# Fitting a minibinder to a helical face of PTS subunit IIA

How do you grip a surface that is greasy and polar at once? The site we are looking at, on the PTS lactose/cellobiose transporter subunit IIA from Enterobacterales, is built from helices that display leucine, isoleucine and valine among acids, arginines and histidines. A binder has to cover the hydrocarbon without leaving those polar groups short of partners.

Here is the target: MTTATALDLEEIVLSIIVNAGEARSQSLQALSLAGEGNLVEARARLSAAELALREAHKTQTRLIEDEARGIHHPVSLLMIHAQDHLMNAITINDLVSIQIKKYA

And here is our starting minibinder, 94 residues long: SREALRRMSIQELLEYLEYLFRQIPQAQKRGPADSPEVRRLAEAALEVIRVLKEKAARDPDLRRVARVEIADLYAEYGGGNRSLAQQIRRELRQ

Here is the predicted structure of the unmutated complex.
Amino acid sequence: MTTATALDLEEIVLSIIVNAGEARSQSLQALSLAGEGNLVEARARLSAAELALREAHKTQTRLIEDEARGIHHPVSLLMIHAQDHLMNAITINDLVSIQIKKYA
Amino acid sequence: SREALRRMSIQELLEYLEYLFRQIPQAQKRGPADSPEVRRLAEAALEVIRVLKEKAARDPDLRRVARVEIADLYAEYGGGNRSLAQQIRRELRQ
């Protein structure tokens, strides 16, 4: 019970951090490419960032679905830390998306 | 080598991992995203991760901290390689 649940939560947290980081990096690379005039590659990187964000959201959604089934997971500093990474990546992706669309 | 990595402290390994992660985006600017250089850097990073896991394996608190620090370093410095991201997630599950 606790061992399996603890590993699942840690895995979820770490997956969110890694996926958010991927989205952040791809978004920043997209911005750099757009600044160099390479909009084709910039849009490709932005699409890759959106895929990574969807993966992070799927992981977060699993926790929400558990709560709907009556399975409650403790809120931890590690989960808050992962949410910080995710929200930063979302914000950066949104800003870059707006900037790149204006070049279209 | 693996033996050389085992002689390094956890702090030294994390610093080396940061260095390796920083090199991956730079290599991707110089060539294809899946170039031999990128693959070599990714393999080196994964080997460092495995040694970090070995060193932290017997201490649950250290295991948790090391795993978070690995994920943080990737998130901050090492993104842009979907295959590596997936492999890191696999390593951190174990």
């Amino acid at each position: 019970m606790t061992t399996a649940t603890a590993l699942d939560l840690e895995e979820i947290v770490l997956s969110i951090i890694v996926n958010a980081g991927e989205a952040r990096s791809q978004s920043l690379q997209a911005l750099s490419l757009a600044g160099e005039g390479n909009l084709v590659e910039a849009r490709a990187r932005l699409s890759a960032a959106e895929l990574a964000l969807r993966e992070a959201h799927k992981t977060q959604t699993r926790l929400i679905e558990d709560e709907a089934r009556g399975i409650h997971h403790p809120v931890s500093l590690l989960m808050i830390h992962a949410q910080d990474h995710l929200m930063n990546a979302i914000t950066i992706n949104d800003l870059v998306s707006i900037q790149i669309k204006k070049y279209a | 080598s693996r033996e050389a990595l085992r002689r390094m402290s956890i702090q030294e390994l994390l610093e080396y991992l940061e260095y390796l992660f920083r090199q991956i985006p730079q290599a991707q600017k110089r060539g294809p995203a899946d170039s031999p250089e990128v693959r070599r850097l990714a393999e080196a990073a994964l080997e460092v991760i495995r040694v970090l896991k070995e060193k932290a394996a017997r201490d649950p608190d250290l295991r948790r901290v090391a795993r978070v620090e690995i994920a943080d370093l990737y998130a901050e410095y090492g993104g842009g390689n979907r295959s590596l991201a997936q492999q890191i997630r696999r390593e951190l599950r174990q």

Nothing here is measured in a lab: every structure and every outcome is a computer prediction. Each round mutates the best binder so far, which we will call the working design, and is compared with it.

## Round 1: R63E and D72A

Both mutations fall in the binder's helix 4. R63 only grazes target L7 and E10, while D72 rests against target H81 and hydrogen-bonds to it and to H85.

The pair is expected to reduce affinity sharply, so we discard it. No reliable binding mode emerges. Alanine cannot make the histidine bonds, and a new acid near target E10 could be repelled; either might be responsible.

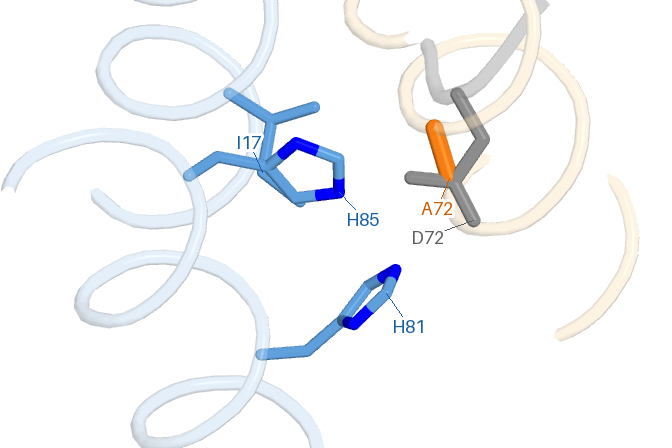
D72A beside target I17, H81 and H85, with the old side chain gray, the new one orange and target residues blue, as in all the close-ups. The close-ups each come from a single predicted structure, whose polar contacts are dashed; some don't hold up in repeat predictions, and the text doesn't count them.

## Round 2: Q28T and R93K

Binder Q28, in helix 2, brushes target Q29. Binder R93, in helix 5, lies against target E11 and forms a salt bridge with it.

This combination is predicted to be neutral, and the working design stands. T28 makes a backbone hydrogen bond with target R45, while K93 stays against E11 without the salt bridge. A gain may offset a loss, or neither may matter much.

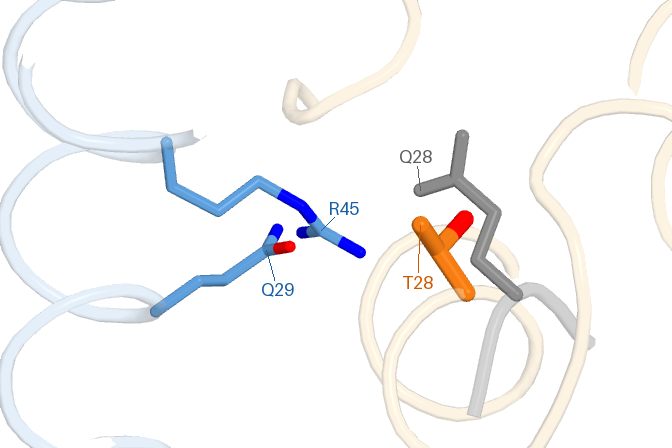
Q28T with target Q29 and R45.

## Round 3: A75T and L92W

Now two hydrophobic contacts change. A75, in helix 4, sits against target I17, and L92, in helix 5, against target L14.

We get what is expected to be a much weaker binder, with no dependable placement on the target, and we set it aside. Both side chains grow, so crowding is plausible, but we cannot say at which position.

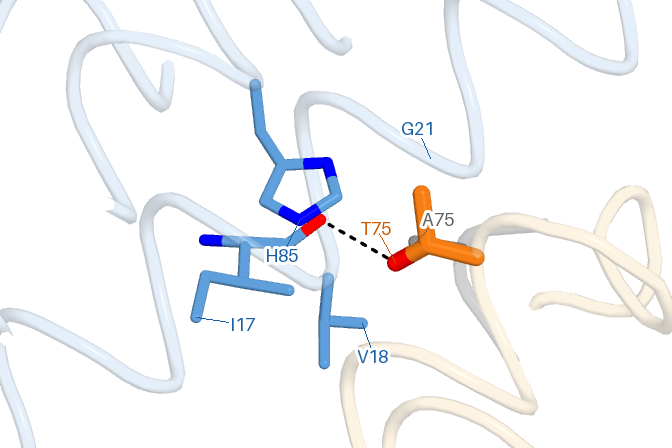
A75T with target I17, V18, G21 and H85.

## Round 4: R64M and G80Q

R64, in helix 4, has only glancing contact with target E10. G80, in the loop that follows, makes a backbone hydrogen bond with target E22.

Together the mutations are predicted to be deleterious and are dropped. The binder's position becomes uncertain. Perhaps the loop needs glycine's conformational freedom, though removing a positive charge near E10 could also cost something.

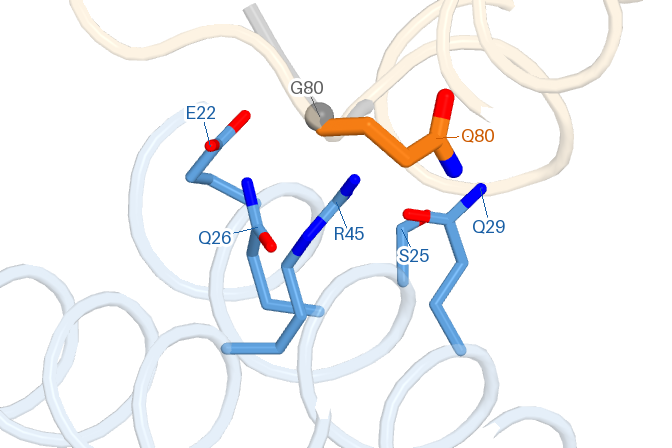
G80Q with target E22, S25, Q26, Q29 and R45.

## Round 5: R64K and Y74L

R64, at the fringe of target E10, this time becomes lysine. Y74, also in helix 4, covers target V18 and hydrogen-bonds to target E22.

Affinity is expected to fall steeply, and neither mutation stays. There is no trustworthy complex to inspect. Lysine preserves the charge, whereas leucine lacks both ring and hydroxyl, so suspicion leans toward Y74L, without proof.

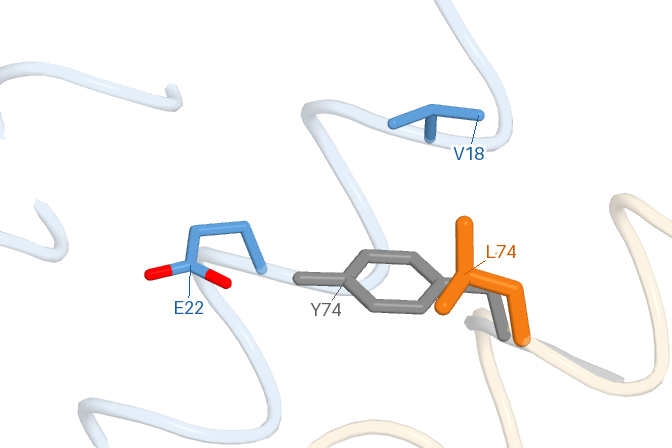
Y74L with target V18 and E22.

## Round 6: Y74T and A85V

Here Y74, the partner of target V18 and E22, becomes threonine. A85, in helix 5, just reaches those same two residues and becomes valine.

The prediction is strongly deleterious, so we keep the starting design. Again no convincing arrangement appears. Threonine has a hydroxyl but is probably too short to stand in for tyrosine, and valine may crowd the same patch.

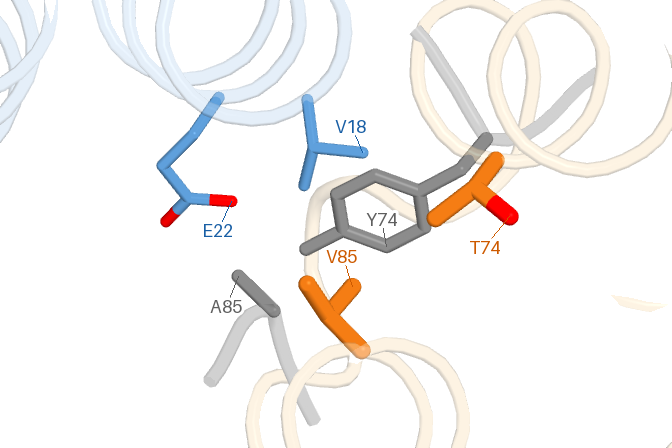
Y74T and A85V with target V18 and E22.

## Round 7: R89I

R89, in helix 5, hydrogen-bonds to target S15 and leans on target V18.

Isoleucine here is expected to enhance affinity, and it enters the working design. I89 gives up the hydrogen bond and nestles against both S15 and V18; elsewhere, binder R67 gains a salt bridge to target E10. A compact hydrocarbon probably suits this spot better than a flexible cation that is costly to strip of water.

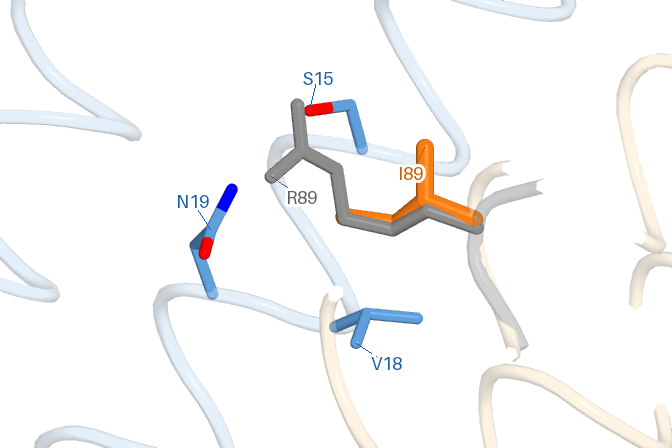
R89I with target S15, V18 and N19.

## Round 8: Q28T and E76D

In the current model, binder Q28 hydrogen-bonds to target Q29. E76, in helix 4, makes a backbone hydrogen bond with target R24.

The result is expected to be a stronger binder, and we carry both mutations forward. T28 keeps the Q29 bond and adds a backbone bond with target R45, and D76 retains the R24 bond. Binder K29 also gains a hydrogen bond to target S32 and a salt bridge to E36. Helix 2 seems better seated, but Q28T was part of a neutral pair earlier, so we cannot assign the credit.

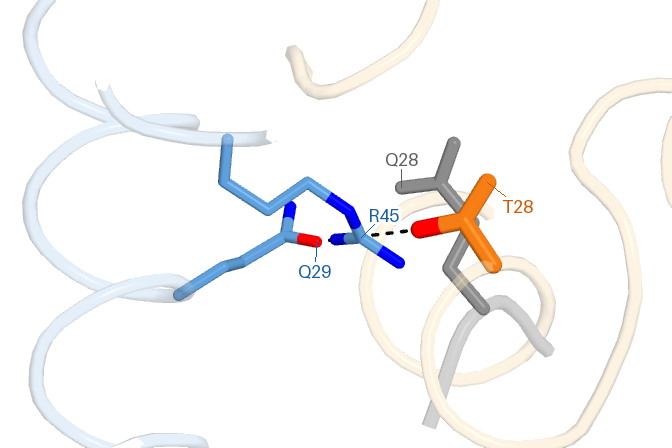
Q28T with target Q29 and R45.

## Round 9: D76N and I88Y

D76, with its backbone bond to target R24, becomes the uncharged amide. I88, in helix 5 and scarcely in contact with target V18, becomes tyrosine.

A large drop in affinity is expected, and both are rejected. N76 keeps the R24 bond, but Y88 finds no lasting partner. Binder G80 gains a backbone bond with target Q26, while T28 loses its bonds to Q29 and R45, and I89 leaves S15. Lost charge or added bulk could be shifting the binder.

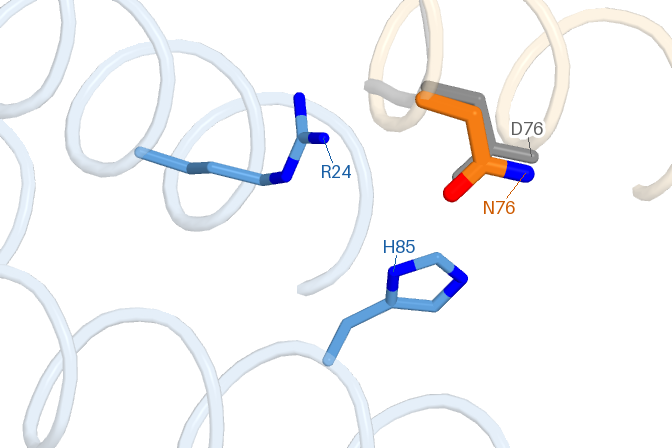
D76N with target R24 and H85.

## Round 10: A75M and R93Y

A75 lies against target I17, and R93 against target E11. We put methionine at the first and tyrosine at the second.

This pair is predicted to be highly deleterious and goes no further. The complex cannot be modelled with confidence. Methionine may not fit where a methyl group did, and tyrosine removes a positive charge beside an acid.

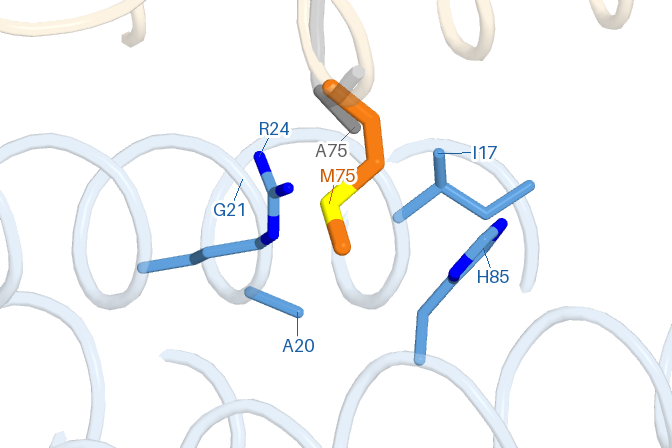
A75M with target I17, A20, G21, R24 and H85.

## Round 11: A75I

This time A75, the neighbor of target I17, changes alone.

The isoleucine variant is expected to be a far weaker binder, so alanine stays. No credible docking remains, and now a single mutation is responsible. Helix 4 probably approaches the target too closely for a larger side chain, which would also fit the threonine and methionine rounds.

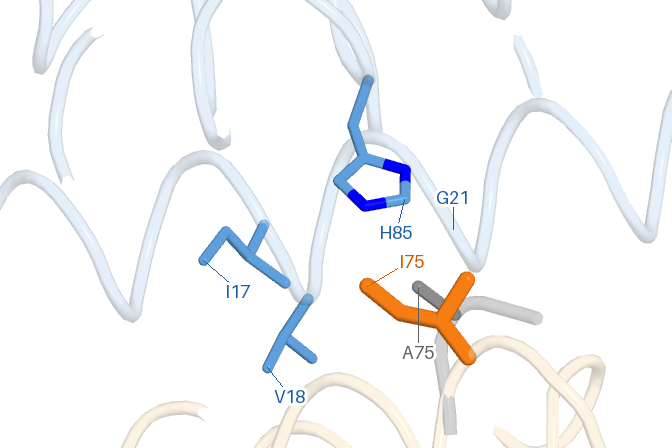
A75I with target I17, V18, G21 and H85.

## Round 12: D76M

We return to D76 and its backbone hydrogen bond with target R24.

Methionine is expected to reduce affinity, and we retain aspartate. The bond survives, so the contacts do not explain the decline. One possibility, consistent with the glutamate and asparagine variants, is that negative charge helps near R24.

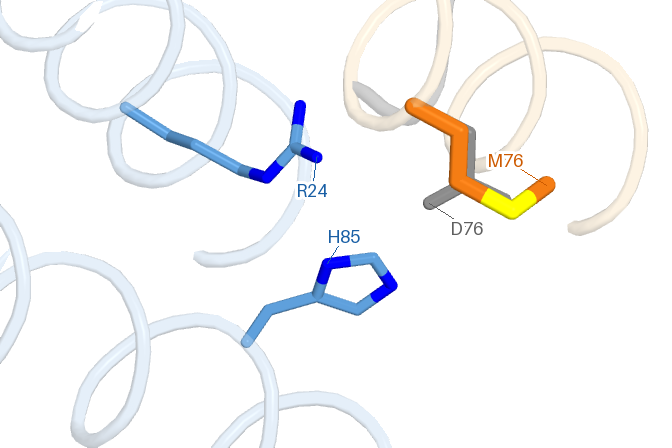
D76M with target R24 and H85.

## Round 13: E43D

E43, in the binder's helix 3, has no persistent contact with the target.

Shortening it is predicted to be neutral, and the working design is unchanged. D43 makes no lasting contact either, as we might expect for a conservative swap away from the interface.

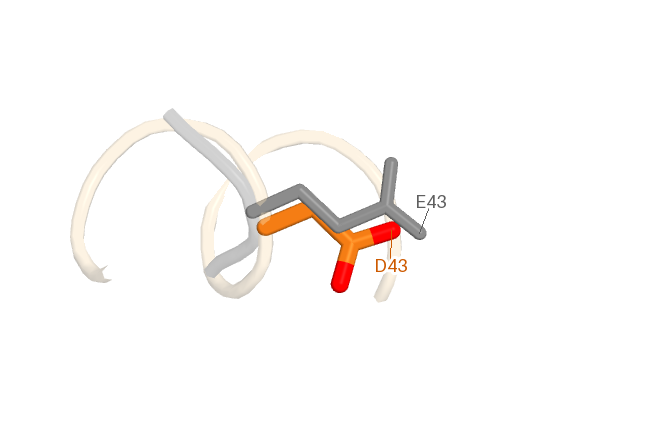
E43D, with no target residue near enough to be drawn.

## Round 14: R67W

R67, in helix 4, forms a salt bridge with target E10 and rests on target L14.

Tryptophan is expected to leave affinity about where it was, and we stay with arginine. W67 spreads over target E10, V13 and L14, while binder I89 loses contact with S15. Broader packing may roughly pay for the lost salt bridge.

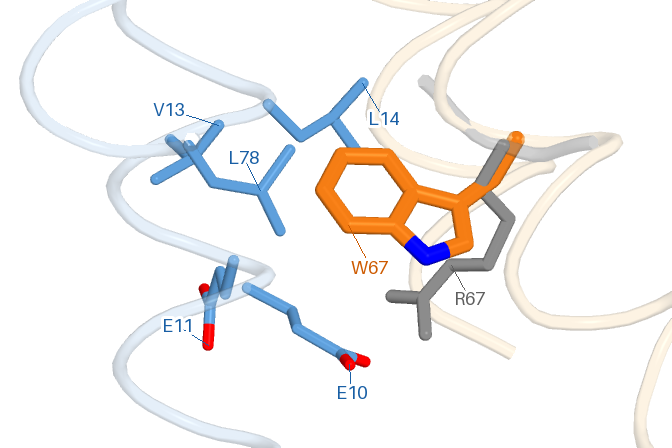
R67W with target E10, E11, V13, L14 and L78.

## Round 15: R82P and R93K

Both positions are in helix 5. R82 makes a backbone hydrogen bond with target E22 and touches L51, while R93 lies against target E11.

The pair is predicted to be beneficial, and both join the working design. P82 trades arginine's contacts for packing against E22, K93 remains on E11, and binder Q86 gains a hydrogen bond to target N19. Proline may steady the start of the helix, though neither mutation is tested alone.

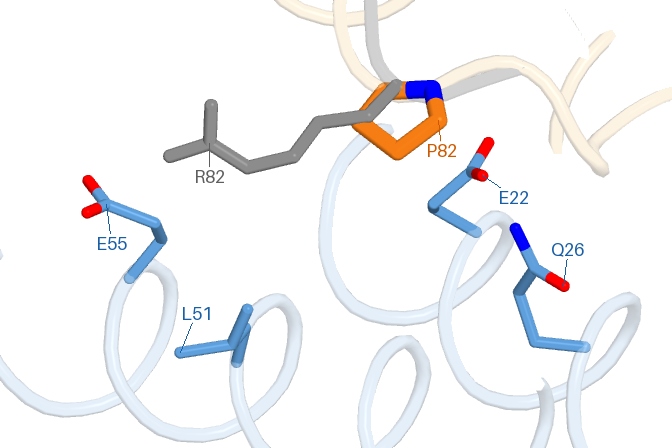
R82P with target E22, Q26, L51 and E55.

## Round 16: A85I

Binder A85, which only skims target V18 and E22, becomes isoleucine.

Expected affinity falls a long way, so we keep alanine. I85 does pack against both residues, but binder N81 and P82 lose their contacts with E22, and Q86 loses its bond to N19. The larger side chain probably props helix 5 away, as valine may have done earlier.

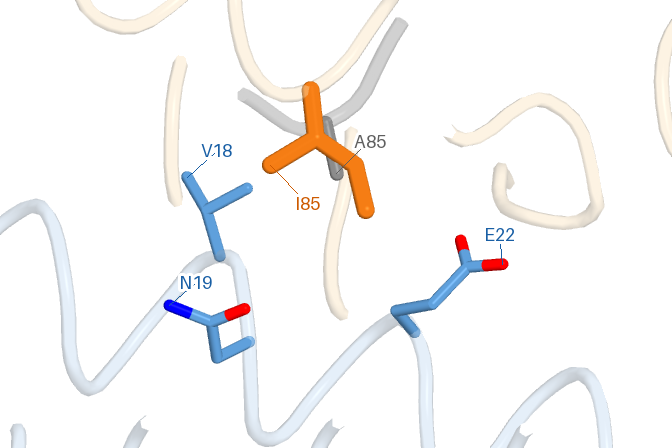
A85I with target V18, N19 and E22.

## Round 17: Y74M and P82H

Y74 covers target V18 and hydrogen-bonds to E22, and P82 presses against that same glutamate.

This variant is expected to be a much weaker binder and is not adopted. M74 hardly reaches V18 and makes no E22 bond, while H82 takes up the E22 and L51 contacts that arginine had. Binder G79 and G80 gain backbone bonds with target S25 and Q26, but T28 lets go of Q29, and K29 of S32 and E36. Losing tyrosine is a plausible cause, although losing proline may contribute.

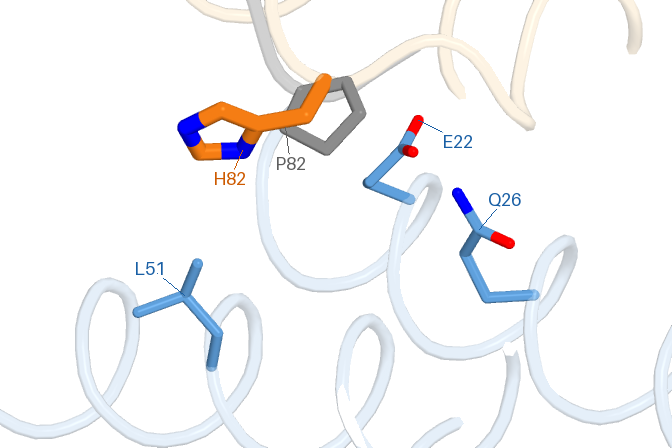
P82H with target E22, Q26 and L51.

## What this target wants

The best design comes from round 15 and carries Q28T, E76D, R82P, R89I and R93K. Its interface is confidently modelled, and it is expected to be a far stronger binder than the start.

Here is its sequence: SREALRRMSIQELLEYLEYLFRQIPQATKRGPADSPEVRRLAEAALEVIRVLKEKAARDPDLRRVARVEIADLYADYGGGNPSLAQQIIRELKQ

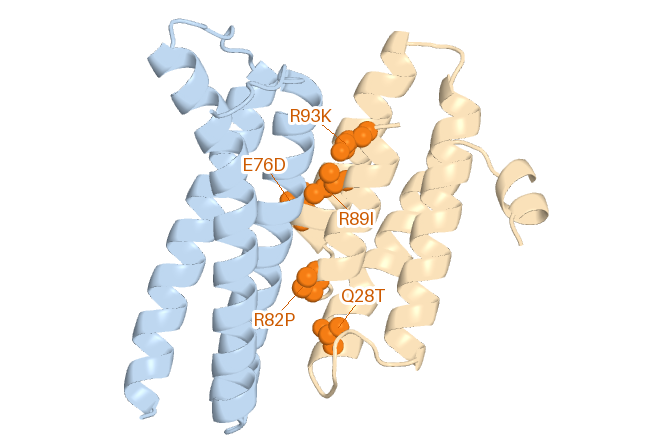
The final complex, with the target pale blue, the binder pale orange and side chains that differ from the start as orange spheres.

The predictions favor a close hydrophobic fit from helices 4 and 5. Binder A71 and A75 meet target I17, V68 meets L78, L92 meets L14, and I89 covers S15 and V18. Single mutations support isoleucine at 89 and alanine at 75 and 85.

Around that core, they favor matched polar groups: binder Y74 spanning target V18 and E22, D72 at H81 and H85, and an acid at 76 near R24. The case for Y74 and D72, like that for G80 in the loop, rests on paired mutations. At the edges, the best model has T28 and K29 holding helix 2 to the target, P82 against E22, Q86 bonded to N19 and K93 against E11. Position 67 accepts arginine or tryptophan.

What the predictions argue against is extra bulk at 75 or 85, methionine in place of the acid at 76 and, less certainly, giving up tyrosine at 74. On this surface, a new contact appears worthwhile only if it does not cost the binder better ones nearby.